Scientist: The target is an ArnR1-like winged helix-turn-helix domain-containing protein, with this sequence: MFKRGGVEKFLLTFIRYNARELPQHKIIDFAGSGSFYQNVEHLKRLGLIEETVCFSEEKGVRVKCVRLTDKGVQVVERLRELRELVFGRPL

The starting binder is: EEFLTEKKIYKALLALIDLARFFASIFRENEDEDEDEEEPLFIILFLAEEFELVMRAYRRYLRRNRR

Computed backbone of the complex, before any changes:
Amino acid sequence: MFKRGGVEKFLLTFIRYNARELPQHKIIDFAGSGSFYQNVEHLKRLGLIEETVCFSEEKGVRVKCVRLTDKGVQVVERLRELRELVFGRPL
Amino acid sequence: EEFLTEKKIYKALLALIDLARFFASIFRENEDEDEDEEEPLFIILFLAEEFELVMRAYRRYLRRNRR
């Protein structure tokens, strides 16, 4: 079940860091672990994200990462535009 | 110093409609697989939250512009 604000925070993490691919731990830090694990499968099924492995500068090793698909980028960009219009800034 | 105008509220609503149309196209593409009914509900609830953000901003605009 979708929790209020959880999916938005998941996606806002990519805006916050201005990135298409992020270590999983950064998303968890920003959005919360419950929100992350609850929504990651929904977003994968919608074809908006994929799970990858990438280098974490914070941890100094390769870690689990989440990458936006082409569709995911389009959703995030639309969310960015909406929030900029409403709040005067993307985040 | 940025403030909302009726024009920006209209643009925000158009952006929300565009986002909704984009989700609809994604959902249609996934019809070839058995999708959980949760995905349409997930999308509807997300869009409703975004709509509420826009409407709260619009109500703030109305309060600031003398009634």
């Amino acid at each position: 079940m979708f929790k209020r604000g959880g999916v938005e925070k998941f996606l806002l993490t990519f805006i916050r860091y201005n990135a298409r691919e992020l270590p999983q731990h950064k998303i968890i830090d920003f959005a919360g672990s419950g929100s992350f694990y609850q929504n990651v499968e929904h977003l994968k099924r919608l074809g908006l994200i994929e799970e990858t492995v990438c280098f974490s500068e914070e941890k100094g090793v390769r870690v689990k990462c989440v990458r936006l698909t082409d569709k995911g980028v389009q959703v995030v960009e639309r969310l960015r535009e909406l929030r900029e219009l409403v709040f005067g800034r993307p985040l | 110093e940025e403030f909302l105008t009726e024009k920006k509220i209209y643009k925000a609503l158009l952006a929300l409609i565009d986002l909704a149309r984009f989700f609809a196209s994604i959902f249609r593409e996934n019809e070839d697989e058995d999708e959980d009914e949760e995905e349409p509900l997930f999308i509807i609830l997300f869009l409703a939250e975004e709509f509420e953000l826009v409407m709260r901003a619009y109500r703030r605009y109305l309060r600031r512009n003398r009634r």

Colleague: All the structures and binding effects here are computed, and none has been measured.

Scientist: Would the binder bind better or worse after F22R/L41F?

Colleague: Far worse, by prediction. Binder F22 lies against target Q74, V75 and R78, while binder L41 has no regular partner. The variant cannot be placed reliably, so there are no new contacts to inspect. Arginine may bring unwelcome charge near target R78, but either substitution could be responsible.

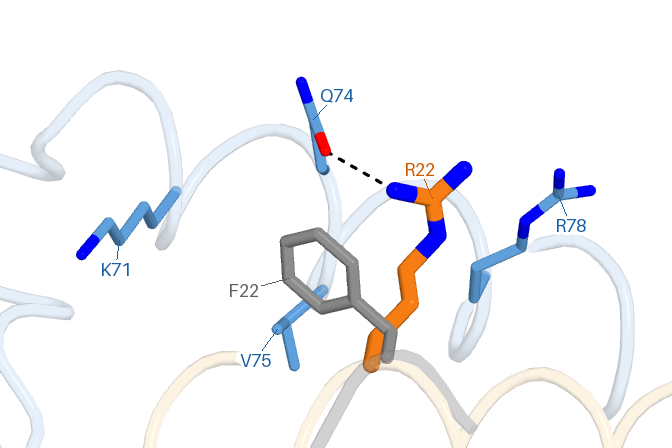
F22R with target K71, Q74, V75 and R78, showing the old side chain in gray, the new in orange and the target's residues in blue. Throughout, dashed lines are the polar contacts of just the one model drawn; the description keeps to bonds found in a majority of the models.

Scientist: Would swapping the parent for the E50Q variant improve our hit?

Colleague: No, it's predicted to be a lateral change. Binder E50 touches target L82 and sits near the like-charged target E8. Glutamine keeps the L82 contact and removes that charge, apparently to little effect. Elsewhere, binder L53 gains target F87 and binder I26 loses target K71. We keep the parent.

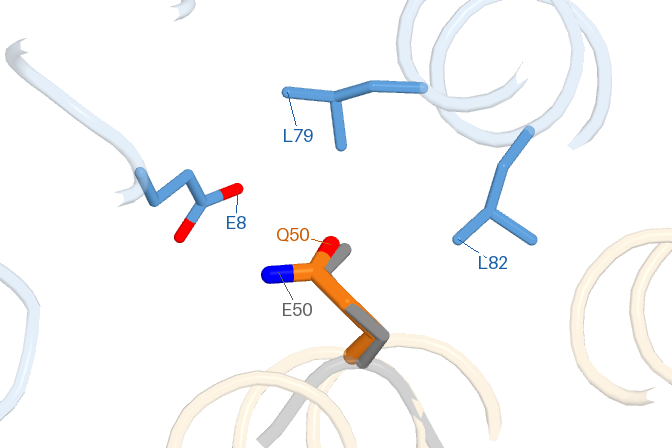
E50Q beside target E8, L79 and L82.

Scientist: Does V54A damage the interface?

Colleague: Yes, predicted binding suffers badly, and no dependable pose emerges. Binder V54, in the second helix, only grazes target L82 and V86, so its contacts hardly explain such a loss. Perhaps valine also helps hold the binder's helices together.

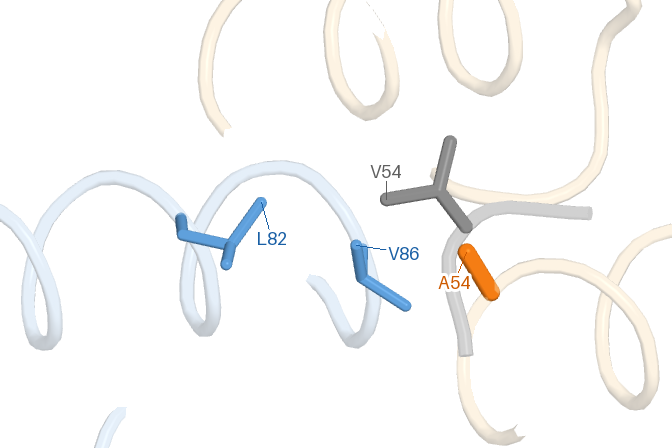
V54A near target L82 and V86.

Scientist: Would binding be better or worse with A12R/E39Q?

Colleague: Much worse, the predictions say, with the binding mode left uncertain. Binder A12 brushes target L82, L85 and V86, a greasy patch that may not suit a long, charged arginine. Binder E39 hydrogen-bonds to target H42 and forms a salt bridge with target R45, which neutral glutamine cannot reproduce. Their effects can't be separated here.

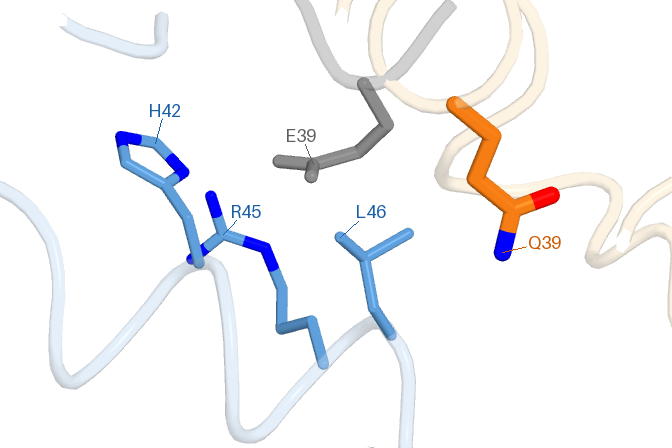
E39Q with target H42, R45 and L46.

Scientist: Would the A15K variant improve on the parent?

Colleague: Yes, it's a predicted improvement. Alanine, on the binder's first helix, scarcely reaches target L85. Lysine extends to target E81 and forms a salt bridge, which plausibly explains the gain. Binder F27, E39 and L53 also gain packing against target L46, R45 and F87, respectively. This becomes the parent.

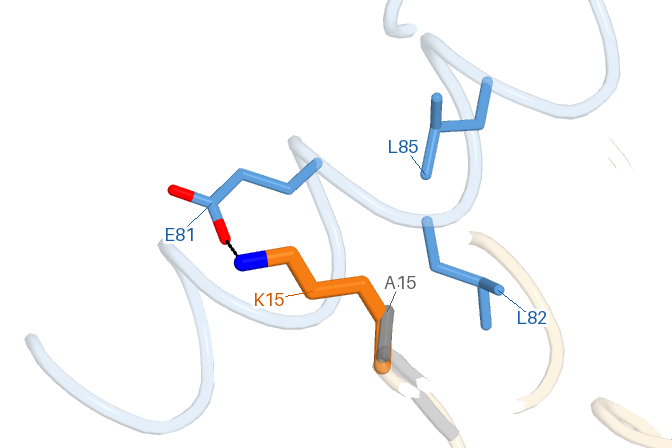
A15K with target E81, L82 and L85.

Scientist: Can you tell me whether D18E/F46L harms the interface?

Colleague: Yes, binding is expected to weaken, and the variant has no trustworthy pose. In the parent, binder D18 forms a salt bridge with target R78, and binder F46 rests on target R4, V7 and E8. Glutamate keeps the charge but lengthens the side chain, while leucine gives up a broad aromatic face. Either might disturb the fit.

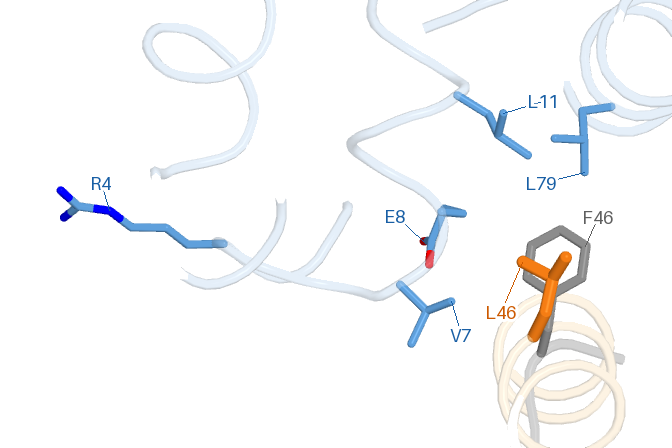
F46L among target R4, V7, E8, L11 and L79.

Scientist: Is binding better or worse after F22I/F46L?

Colleague: The prediction is far worse, again without a clear placement. Binder F22 spans target K71, Q74, V75 and R78, so this removes a contacting ring from each binder helix. Its sharing F46L with the previous variant casts suspicion on that substitution, though neither variant isolates it.

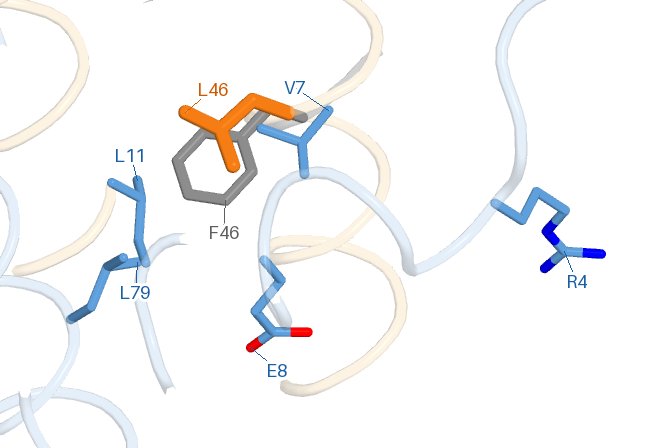
F46L with target R4, V7, E8, L11 and L79.

Scientist: Would trading the parent for E2H/L53I give us a better hit?

Colleague: Yes, predicted binding improves. Binder E2, in the N-terminal loop, has no lasting contact. Histidine there hydrogen-bonds to the backbone of target L85, V86 and G88 and lies against F87 and G88. Binder residue 53 touches target F87 as either leucine or isoleucine, and binder E49 gains a hydrogen bond to the backbone of target G5. The histidine is an appealing explanation, but the credit belongs to the pair, and both carry forward.

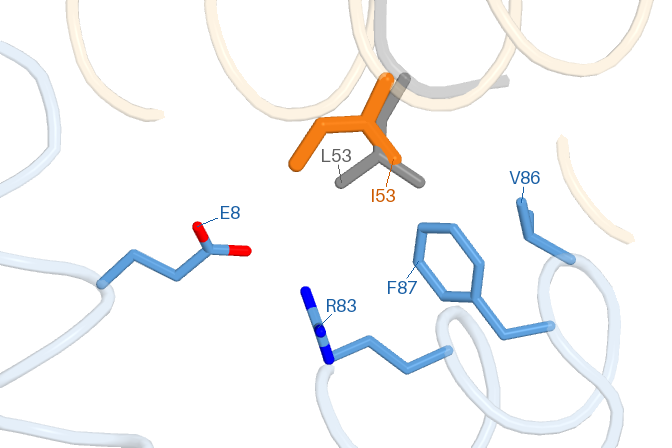
L53I near target E8, R83, V86 and F87.

Scientist: Does I26V/L45E hurt the interface?

Colleague: Yes, modelled binding drops. Binder I26 packs against target L46 and K71, whereas the shorter valine only skims those and L48. Binder L45 has no consistent contact in this parent, and glutamate there meets target K3. Looser hydrophobic packing at 26 could explain the loss, although the glutamate may contribute.

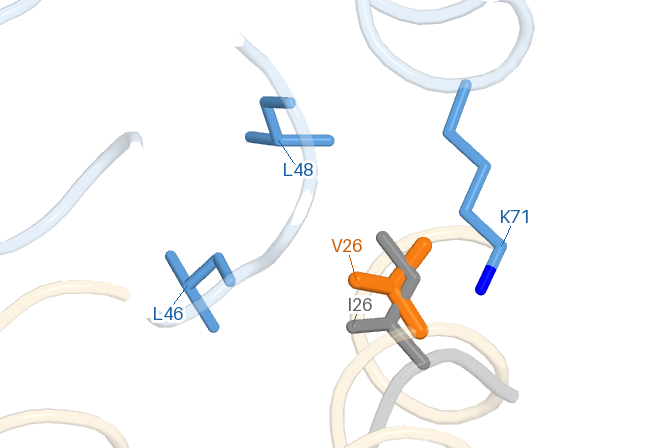
I26V beside target L46, L48 and K71.

Scientist: Would the binder do better or worse with D18S/F27M?

Colleague: Neither, predicted binding is similar. Binder D18 has packing and a salt bridge with target R78, which serine replaces with a hydrogen bond. Binder F27 leans on target L46, which methionine only brushes. That suggests neither the salt bridge nor the ring is essential. The parent stays.

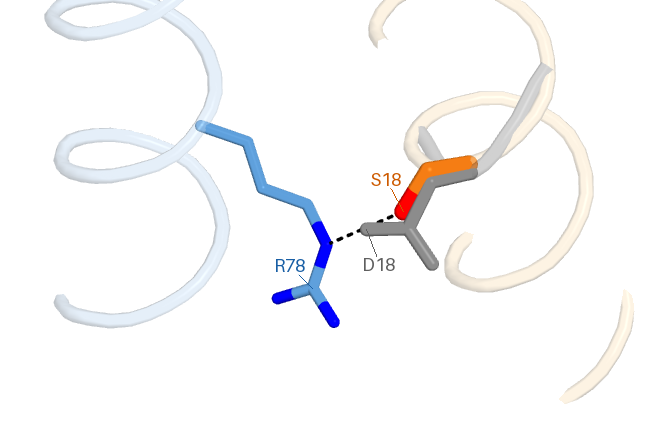
D18S next to target R78.

Scientist: Would putting E50Q into the current parent improve our hit?

Colleague: No, the prediction is level again, so we leave it out. Glutamine at binder position 50 keeps target L82 but loses both the contact and the like-charge pairing with target E8. Binder K15 also picks up target L82. In both backgrounds, the charge at 50 seems to matter little.

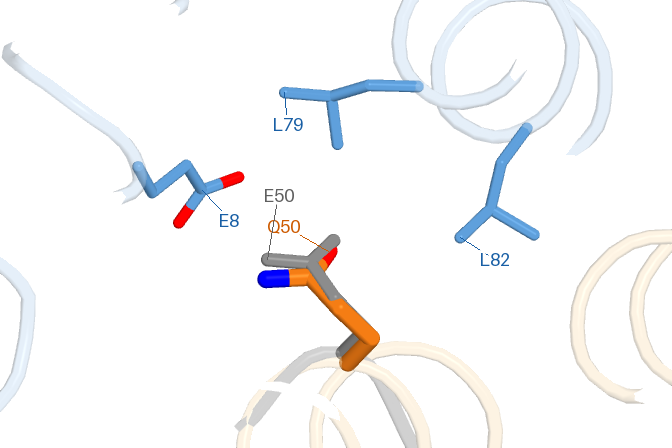
E50Q with target E8, L79 and L82.

Scientist: Can you tell me whether L4A/F22I/L41R damages the interface?

Colleague: No, it's predicted to benefit binding, and it becomes the parent. Binder L4 rests on target V86, while alanine only lightly touches L85 and V86. Isoleucine at binder position 22 keeps target Q74 and V75 but lets go of K71 and R78. Binder residue 41 has no stable contact before or after. Elsewhere, binder K8 gains target L85, binder S25 hydrogen-bonds to target K71, and binder E50 loses target L82. These mixed changes don't explain the gain, but position 22 evidently can do without a ring.

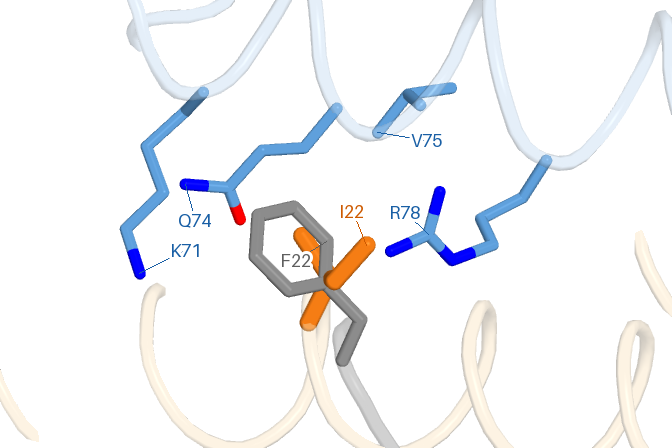
F22I with target K71, Q74, V75 and R78.

Scientist: Would binding be better or worse after F42M?

Colleague: Better, according to the prediction. Binder F42 sits against target V7, N39, H42 and L46. Methionine keeps V7 and H42, gives up N39 and L46, and reaches target F2. Binder E50 gains target L79, while binder S25 loses its hydrogen bond. A flexible hydrophobic chain may fit this surface more comfortably than a rigid ring. M42 carries forward.

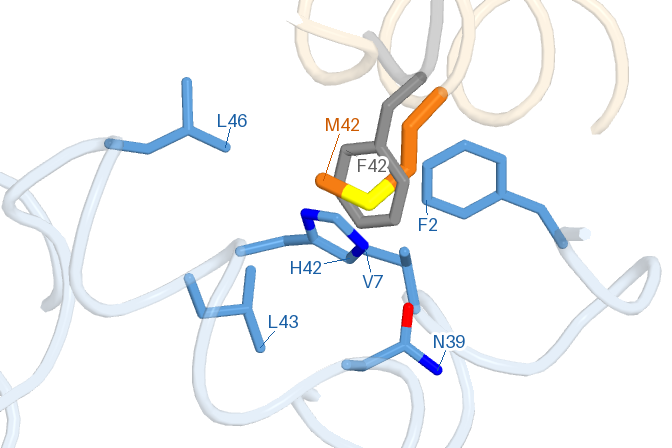
F42M among target F2, V7, N39, H42, L43 and L46.

Scientist: Would swapping this parent for its F46L variant be an improvement?

Colleague: No, it's a large predicted setback. Binder F46 covers target V7, E8 and L79, but leucine retains only E8. Binder E39 and E49 also lose packing against target R45 and R4. New contacts, including a salt bridge from binder E50 to target R83, don't compensate. This time F46L stands alone, and it agrees with both earlier variants containing it: the ring's reach to those hydrophobic residues seems important.

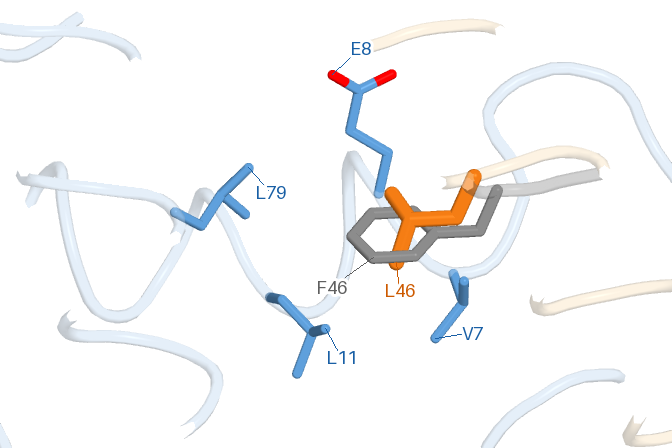
F46L with target V7, E8, L11 and L79.

Scientist: Does A12F/M42V/I53E damage the interface?

Colleague: Yes, severely in the prediction, which finds no convincing pose. In the parent, binder A12 touches target L85, binder M42 touches target F2, V7 and H42, and binder I53 touches target F87. Phenylalanine may crowd the first site, valine may fall short at the second, and glutamate would put charge against a nonpolar ring. None can be singled out.

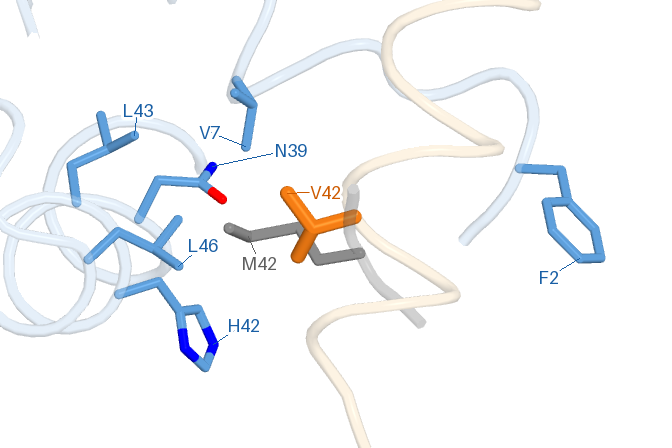
M42V among target F2, V7, N39, H42, L43 and L46.

Scientist: Would the binder bind better or worse after A4K/K15R/L16K?

Colleague: Far worse, as modelled, with its position on the target unresolved. Binder A4 and L16 contact target V86 and L82, so both lysines bring charge to hydrophobic surface. Binder K15 pairs with target E81 but also lies near the positive target R78, where arginine might fit less well. The blame could lie with any of them.

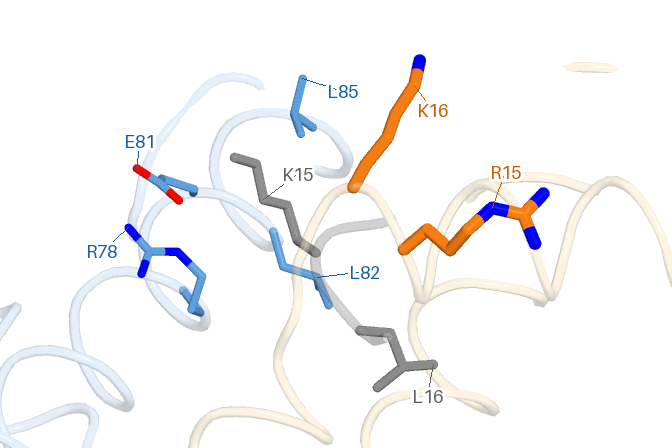
K15R and L16K, laid onto the parent's pose, with target R78, E81, L82 and L85.

Scientist: Which design comes out best overall?

Colleague: The one carrying E2H/L4A/A15K/F22I/L41R/F42M/L53I. It has a confidently modelled interface and is predicted to bind far better than the start. Its sequence is: EHFATEKKIYKALLKLIDLARIFASIFRENEDEDEDEEEPRMIILFLAEEFEIVMRAYRRYLRRNRR

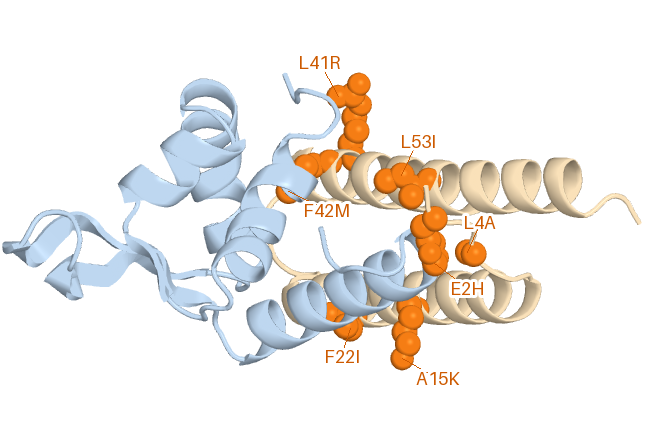
The whole final complex, with the target in pale blue, the binder in pale orange and the side chains that differ from the start as orange spheres.

Scientist: So what does this target want from a binder?

Colleague: The predictions favor broad hydrophobic contact from both helices. On the binder's second helix, the clearest preferences come from single substitutions: phenylalanine over leucine at 46, against target V7, E8 and L79; methionine over phenylalanine at 42, against target F2, V7 and H42; and valine over alanine at 54, beside target L82. On the first helix, binder L16, L19, I22, F23 and I26 supply nonpolar packing along target L82, V75, L48 and L46, though L19 and F23 are never varied.

Among polar contacts, the predictions most clearly favor binder K15 facing target E81. The best design also pairs binder E39 with target H42 and R45, binder E29 with target K71, and binder H2 with the backbone of target G88, but their individual worth is unknown. Binder position 50 takes glutamate or glutamine, and 18 and 27 appear to have some latitude.

The predictions argue against shrinking binder F46 or V54. More tentatively, since the evidence comes from combined substitutions, they also disfavor valine at binder positions 26 and 42, bulk at 12, and new charges at 4, 16, 22 and 53, which face hydrophobic target residues.